# Minibinder substitutions against a Bacteroidota nucleoside 2-deoxyribosyltransferase

The target is nucleoside 2-deoxyribosyltransferase from Bacteroidota.

Target sequence: MKKRLYISIPITGVEEKSRIKAAQLQKHFEAQGYDVINPFEIGMHLEKLHELCGQKPPTWGNYMEWCVWALRSCDIIFFCVGWACSKGCTIEMEEAIKFKKEITYE

Starting binder sequence: SNMSREEAEEKLVEVKEIFKNYMAGGKIPSPEVIVKAVIYVGAILGMTKKEVMELAEALMSLLVIDEEDRKEIKKMLEEALK

The two are predicted to dock like this:
Amino acid sequence: MKKRLYISIPITGVEEKSRIKAAQLQKHFEAQGYDVINPFEIGMHLEKLHELCGQKPPTWGNYMEWCVWALRSCDIIFFCVGWACSKGCTIEMEEAIKFKKEITYE
Amino acid sequence: SNMSREEAEEKLVEVKEIFKNYMAGGKIPSPEVIVKAVIYVGAILGMTKKEVMELAEALMSLLVIDEEDRKEIKKMLEEALK
Repeated sequence: MKKRLYISIPITGVEEKSRIKAAQLQKHFEAQGYDVINPFEIGMHLEKLHELCGQKPPTWGNYMEWCVWALRSCDIIFFCVGWACSKGCTIEMEEAIKFKKEITYE
Repeated sequence: SNMSREEAEEKLVEVKEIFKNYMAGGKIPSPEVIVKAVIYVGAILGMTKKEVMELAEALMSLLVIDEEDRKEIKKMLEEALK
């Protein structure tokens, strides 16, 4: 069974740069044999679900709820540079500690 | 659907609460629960088979459903939507 790895990366204020970086990290970890959870892909699926169901675009809270759910299914959480100054990443760090996940850093 | 807009919105709230309870409990809904919910939402919103399958794919990805259960869910949906 492949280990599952979640990418925790700052998004607010740096979305375009982080999207590119997350995609690169995903390919890197997949090449190492990980099953990778990319928060931008989680967001894409949530946006699709809202669109299909005729709902308003997801809120920041909606994105965070589903990303935390996905994080809880992972074995390893990988924190990118800048995580400590990101509200989303610090929530993910709290969850990683609470559920005793393996924590790694860029 | 012959369902009123108000009735449809009420039914959609019921489905959301079911999944909210599973998520709050840290439990993944069974393939049967997922299939029933997707078909029910599809009926409420007048979705085509293609749209129902797309809804199922999005939901399975969000719930991080493993490949074995995804195969089962897809098979159950194909059979139900014949």

Every structure and every statement about binding here comes from computation, not from experiment.

## Binder contacts with target Leu49 and Trp69

The L55W substitution replaces a leucine in binder helix 3 that rests against target Leu49. Predicted binding is much weaker, so the starting sequence remains the working design, the reference for each new mutant. No reliable pose is found, perhaps because the indole is too bulky for the space the leucine fills.

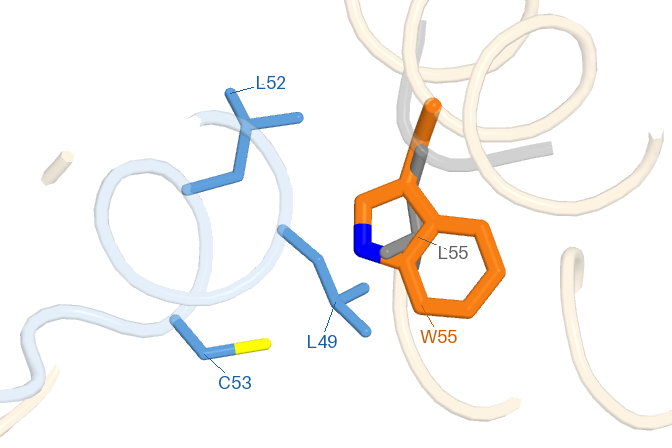
L55W beside target Leu49, Leu52 and Cys53, with the old side chain gray, the new one orange and target residues blue. Only one of the repeated predictions is pictured each time, with dashes for its possible hydrogen bonds; the text follows the consensus of the predictions, so the two can differ.

The next mutant combines R5Q, M23H and S30P. Binder Met23, in helix 1, lies against target Trp66 and Trp69, while Arg5 and Ser30 make no lasting contact. Predicted affinity rises, and all three substitutions enter the working design. His23 gives up Trp66 but keeps Trp69 and hydrogen-bonds to target Arg72, including through the backbone. Binder Pro29 takes over from Ile28 against Trp69. The new polar link is a plausible cause, though Pro30 may also help by stiffening its loop.

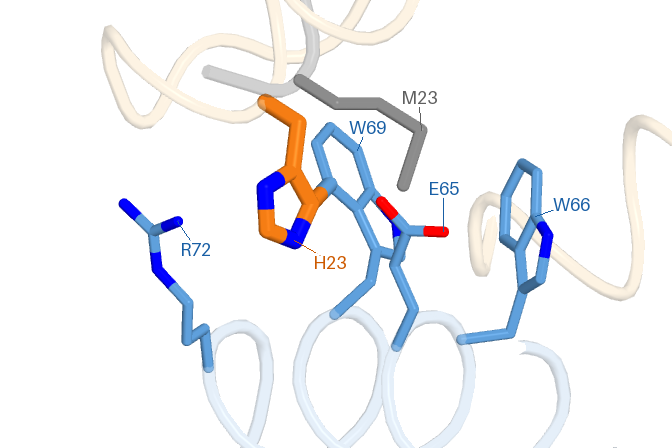
M23H with target Glu65, Trp66, Trp69 and Arg72.

K20Y, G26K and L59F are introduced together. Binder Lys20 grazes target Glu65, loop residue Gly26 has no regular partner, and Leu59 lightly touches target Leu49 and Trp66. This mutant is far less likely to bind, by the model. Tyr20 finds no partner, Lys26 reaches target Phe99, Phe59 meets Leu49, and binder Leu12 settles against target Cys53. These contacts do not explain the loss, although replacing a flexible glycine or enlarging residue 59 could strain the fit.

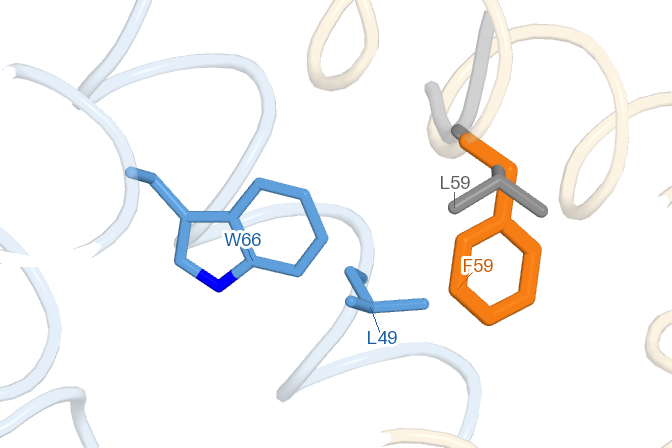
L59F with target Leu49 and Trp66.

L12F, L45S and L62P alter all three binder helices. Leu12 brushes target Cys53 and Gln55, Leu45 leans on Cys53, and Leu62 sits among target Ile42, His45, Leu46, Leu49 and Trp66. The modelled interaction gets much weaker, and the binder cannot be placed with confidence. Proline is the main suspect, since it would both disrupt helix 3 and remove a central hydrophobic side chain, but it is not tested alone.

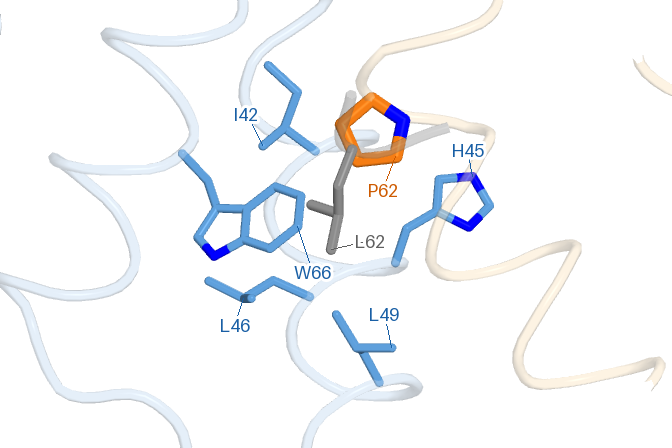
L62P with target Ile42, His45, Leu46, Leu49 and Trp66.

## The target helix from His45 to Cys53

A58L enlarges a helix 3 alanine that touches target Leu49. The mutant outperforms the working design in silico and replaces it. Leu58 spans target His45, Lys48 and Leu49. Elsewhere, binder Glu51 meets target Leu52, while binder Val64 gains contact with target Ile37 and a backbone hydrogen bond to target Arg4. The salt bridge between binder Glu54 and target Lys48 disappears, which suggests that filling this space with a nonpolar side chain is worth more than the charge pair.

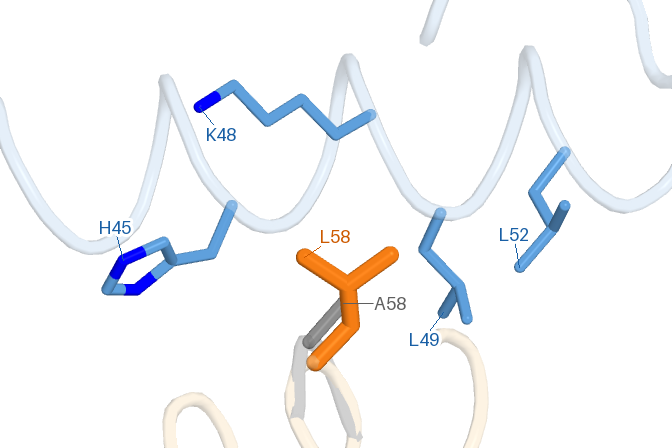
A58L with target His45, Lys48, Leu49 and Leu52.

In the mutant carrying E9N, V41I and S61N, only binder Ser61, in helix 3, starts with a steady partner, target His45. Predicted binding is essentially unchanged, and the substitutions are not kept. Asn61 still lies against His45, Asn9 and Ile41 skim target Gln55 and Cys53 respectively, and binder Leu12 contacts Gln55. These peripheral additions seem to contribute little, unless their effects cancel.

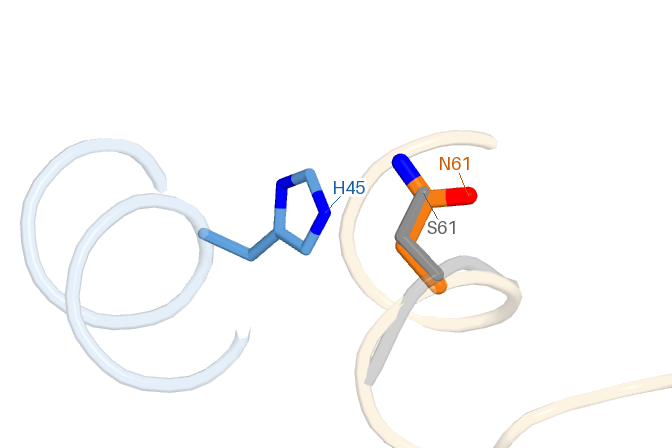
S61N beside target His45.

K27E reverses the charge of a binder loop residue with no stable target contact, and L45N changes the helix 2 leucine next to target Cys53. Predicted affinity rises, and both join the working design. Asn45 keeps the Cys53 contact, while Glu27 just reaches target Trp69. So small a change in contacts leaves the gain unexplained. Cys53 evidently does not require a leucine partner, and Glu27 might suit the positive charge of target Arg72, though no salt bridge appears.

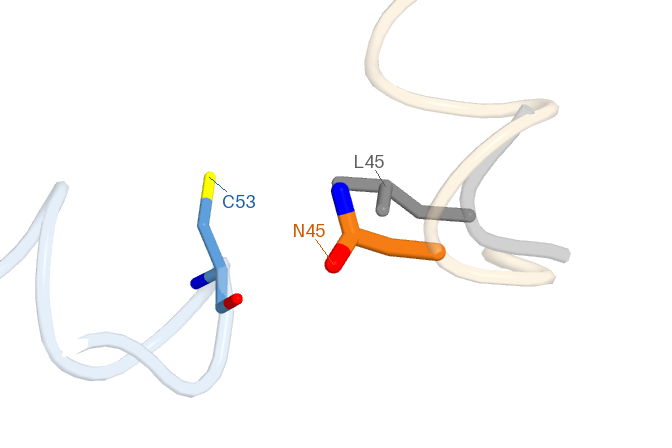
L45N beside target Cys53.

S61T adds a methyl group to the binder serine facing target His45. Predicted binding is weaker, and serine stays. Thr61 retains His45 and binder Val64 gains target Ser73, but Val64 loses its hydrogen bond to target Arg4. Binder Phe19 also parts from target Trp69, and binder Leu55 from target Leu49. Since asparagine was tolerated here in combination, the cause may be threonine's branching next to the helix backbone more than its size.

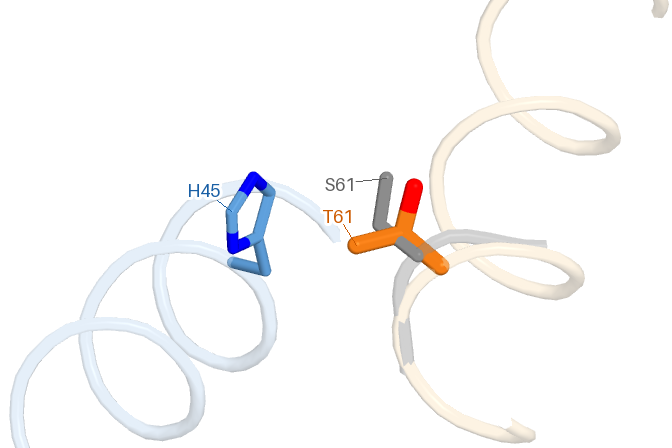
S61T beside target His45.

## Binder helix 1 and the adjoining loops

E9D and K16Y change helix 1 residues that have no lasting target contact, and S61N again changes the neighbor of target His45. Predicted affinity falls sharply. Asp9 hydrogen-bonds to target Gln55, Tyr16 hydrogen-bonds to target His50 and lies against Trp66, and Asn61 stays on His45. Binder Leu63 gains a backbone hydrogen bond to target Trp69, but binder Leu55 leaves target Leu49. The added bonds may come at the expense of the original hydrophobic fit.

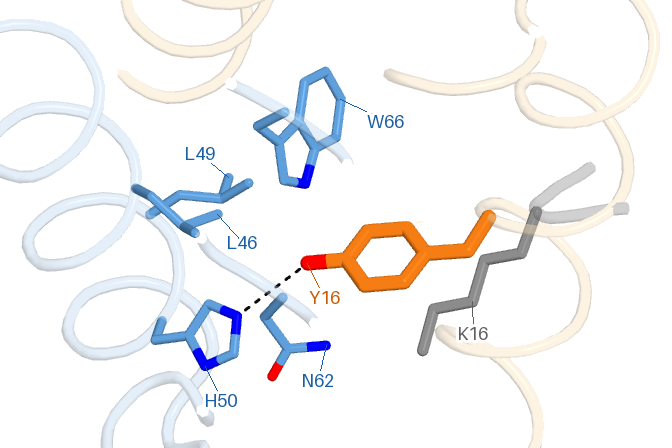
K16Y with target Leu46, Leu49, His50, Asn62 and Trp66, with the old binder superposed on the new pose.

E9D is next combined with M47F and I65M. Of the original binder residues, only Met47, in the loop before helix 3, engages the target, at Leu52 and Cys53. The mutant underperforms in silico. Phe47 holds Leu52 alone, Asp9 grazes target Gln55, and Met65 stays unengaged. Binder Glu51 and Leu55 lose target Leu52 and Leu49 respectively. A rigid ring may fit this edge less well than flexible methionine, but the three effects cannot be separated.

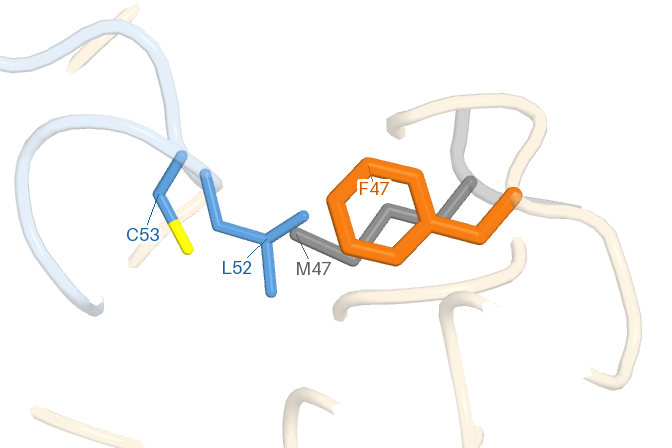
M47F with target Leu52 and Cys53.

K16Y is then made alone, replacing the binder lysine that has no regular partner. The modelled interaction gets far weaker. Tyr16 hydrogen-bonds to target His50 and Trp66 and presses against the latter, while binder Leu12 meets target Gln55. Meanwhile binder Met47, Leu55 and Leu59 lose target Cys53, Leu49 and Trp66 respectively. The tyrosine probably wedges the binder out of its better seating, and it could by itself account for the earlier loss with E9D and S61N.

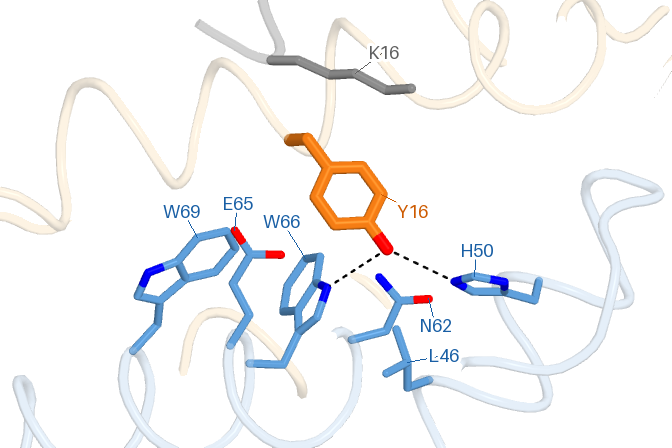
K16Y with target Leu46, His50, Asn62, Glu65, Trp66 and Trp69, with the old binder overlaid on the new pose.

F19N and I28F change two binder residues that now flank target Trp69, while E54Q neutralizes a helix 3 glutamate lying against target Leu52. The mutant is much less likely to bind, by the model, and yields no trustworthy pose. Asparagine would remove an aromatic partner from Trp69 and phenylalanine could crowd the loop, though neither effect is isolated.

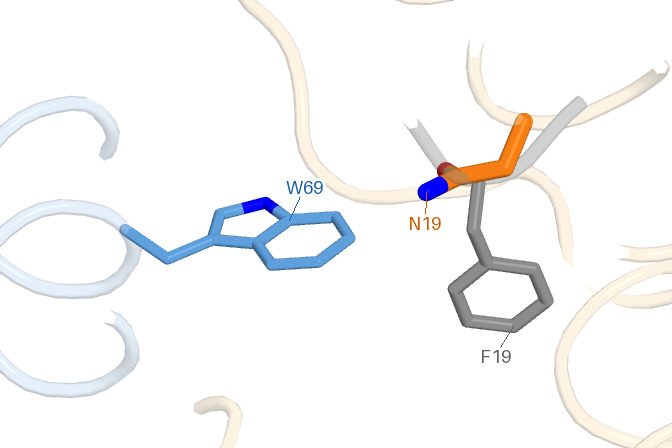
F19N beside target Trp69, with the mutant placed on the earlier design's pose.

L12V shortens a helix 1 leucine that has no steady target contact in the working design. Predicted binding is weaker. Val12 is equally unengaged and no other contact changes, so the interface offers no explanation. Valine is less suited to helices and may pack less well within the binder.

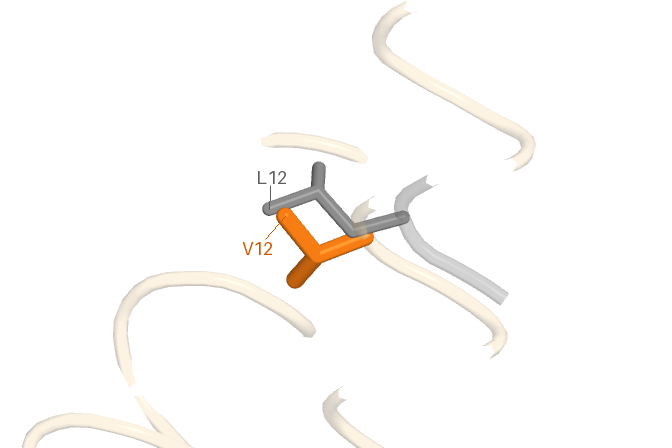
L12V, with no target residue near enough to be drawn.

## The surfaces around target Arg72, Trp66 and Leu52

A24M, P29Q and E54M are made together. Binder Ala24 lightly touches target Arg72 and Phe99, Pro29 rests on target Trp69, and Glu54 on target Leu52. Predicted affinity drops steeply, with no dependable placement of the binder. Losing the proline ring could loosen the loop over Trp69, and methionine may be too long for position 24, but any of the three could be responsible.

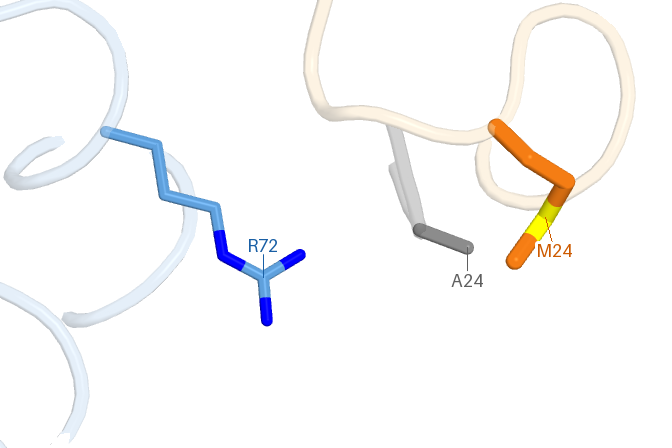
A24M beside target Arg72, with the mutant superposed on the earlier design's pose.

K16Y is paired with M47F, changing the unengaged binder lysine and the methionine that covers target Leu52 and Cys53. The mutant underperforms badly in silico. Phe47 keeps both partners this time, Tyr16 again engages target His50 and Trp66, and binder Ala8 and Leu12 reach target Gln55. Binder Leu55 and Leu59 once more lose target Leu49 and Trp66. The resemblance to K16Y alone points to the tyrosine, for which Phe47 does not compensate.

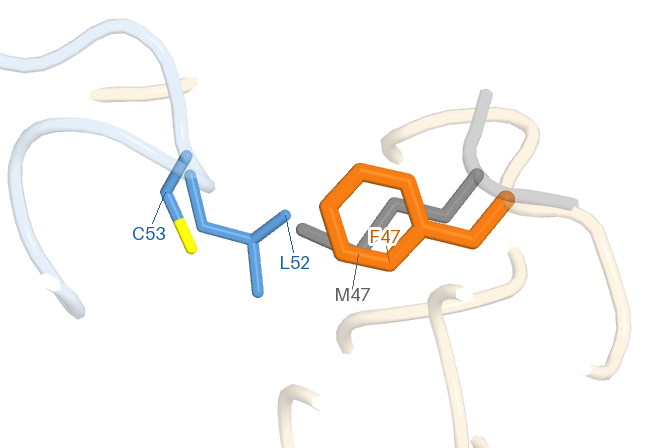
M47F with target Leu52 and Cys53.

F19Y and I28A alter binder partners of target Trp69, and L58Y replaces the leucine spanning target His45, Lys48 and Leu49. Predicted binding is far weaker, and no credible complex emerges. Tyrosine may overfill the space that leucine suits at position 58, while alanine would leave less nonpolar surface against Trp69. Their separate costs are unknown.

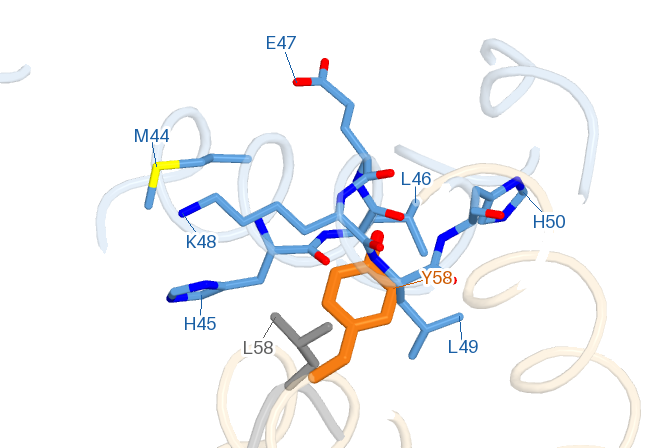
L58Y with target residues Met44 to His50, with the mutant overlaid on the earlier design's pose.

G26V, N45D and L59F change a binder glycine that skims target Arg72 and Phe99, the asparagine on target Cys53, and the leucine on target Trp66. The modelled interaction gets much weaker, and the pose is uncertain. Valine could restrict the loop, aspartate brings charge to the Cys53 contact, and phenylalanine adds bulk. Both mutants that replace Gly26 also carry L59F, so those effects remain entangled.

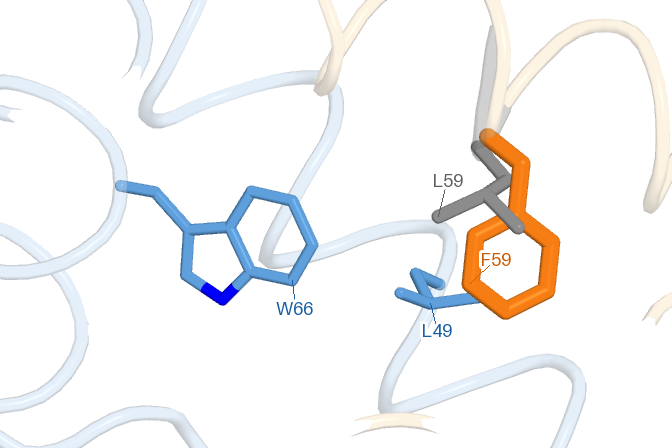
L59F with target Leu49 and Trp66.

## The assembled interface

The best design overall carries R5Q, M23H, K27E, S30P, L45N and A58L. It has a confidently modelled interface and is predicted to bind far more strongly than the starting binder.

Final binder sequence: SNMSQEEAEEKLVEVKEIFKNYHAGGEIPPPEVIVKAVIYVGAINGMTKKEVMELAELLMSLLVIDEEDRKEIKKMLEEALK

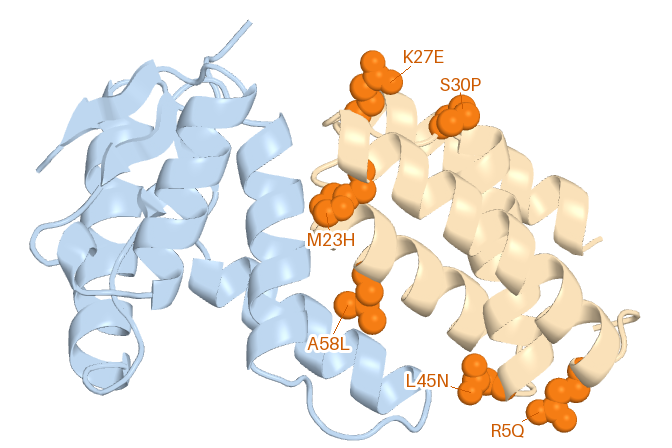
The whole final complex, with the target pale blue, the binder pale orange and side chains that differ from the start shown as orange spheres.

## What the target wants from a binder

The predictions favor a helix that presents leucines to the target's hydrophobic face. Binder Leu62 sits centrally among target Ile42, His45, Leu46, Leu49 and Trp66, supported by Leu55, Leu59 and Leu63. Leucine in place of alanine at position 58 is the one substitution shown to improve predicted binding alone. Binder Val64 extends this surface to target Arg4, Ile37 and Ala70.

Around target Trp69, the favored arrangement is a nonpolar cluster of binder Phe19, Ile28 and Pro29, with His23 hydrogen-bonding to target Arg72. At the Leu52 and Cys53 edge, flexible Met47 and neutral, polar Asn45 suit the model, although His23 and Asn45 each arrived with other substitutions.

The predictions disfavor tryptophan at binder position 55, tyrosine at 16, threonine at 61 and valine at 12. On evidence from combined mutants only, they also argue against proline in helix 3, aromatic rings at 58 or 59, and changes to Gly26 or the Trp69 cluster. New hydrogen bonds appear to be a poor trade when they loosen the packing against target Leu49 and Trp66.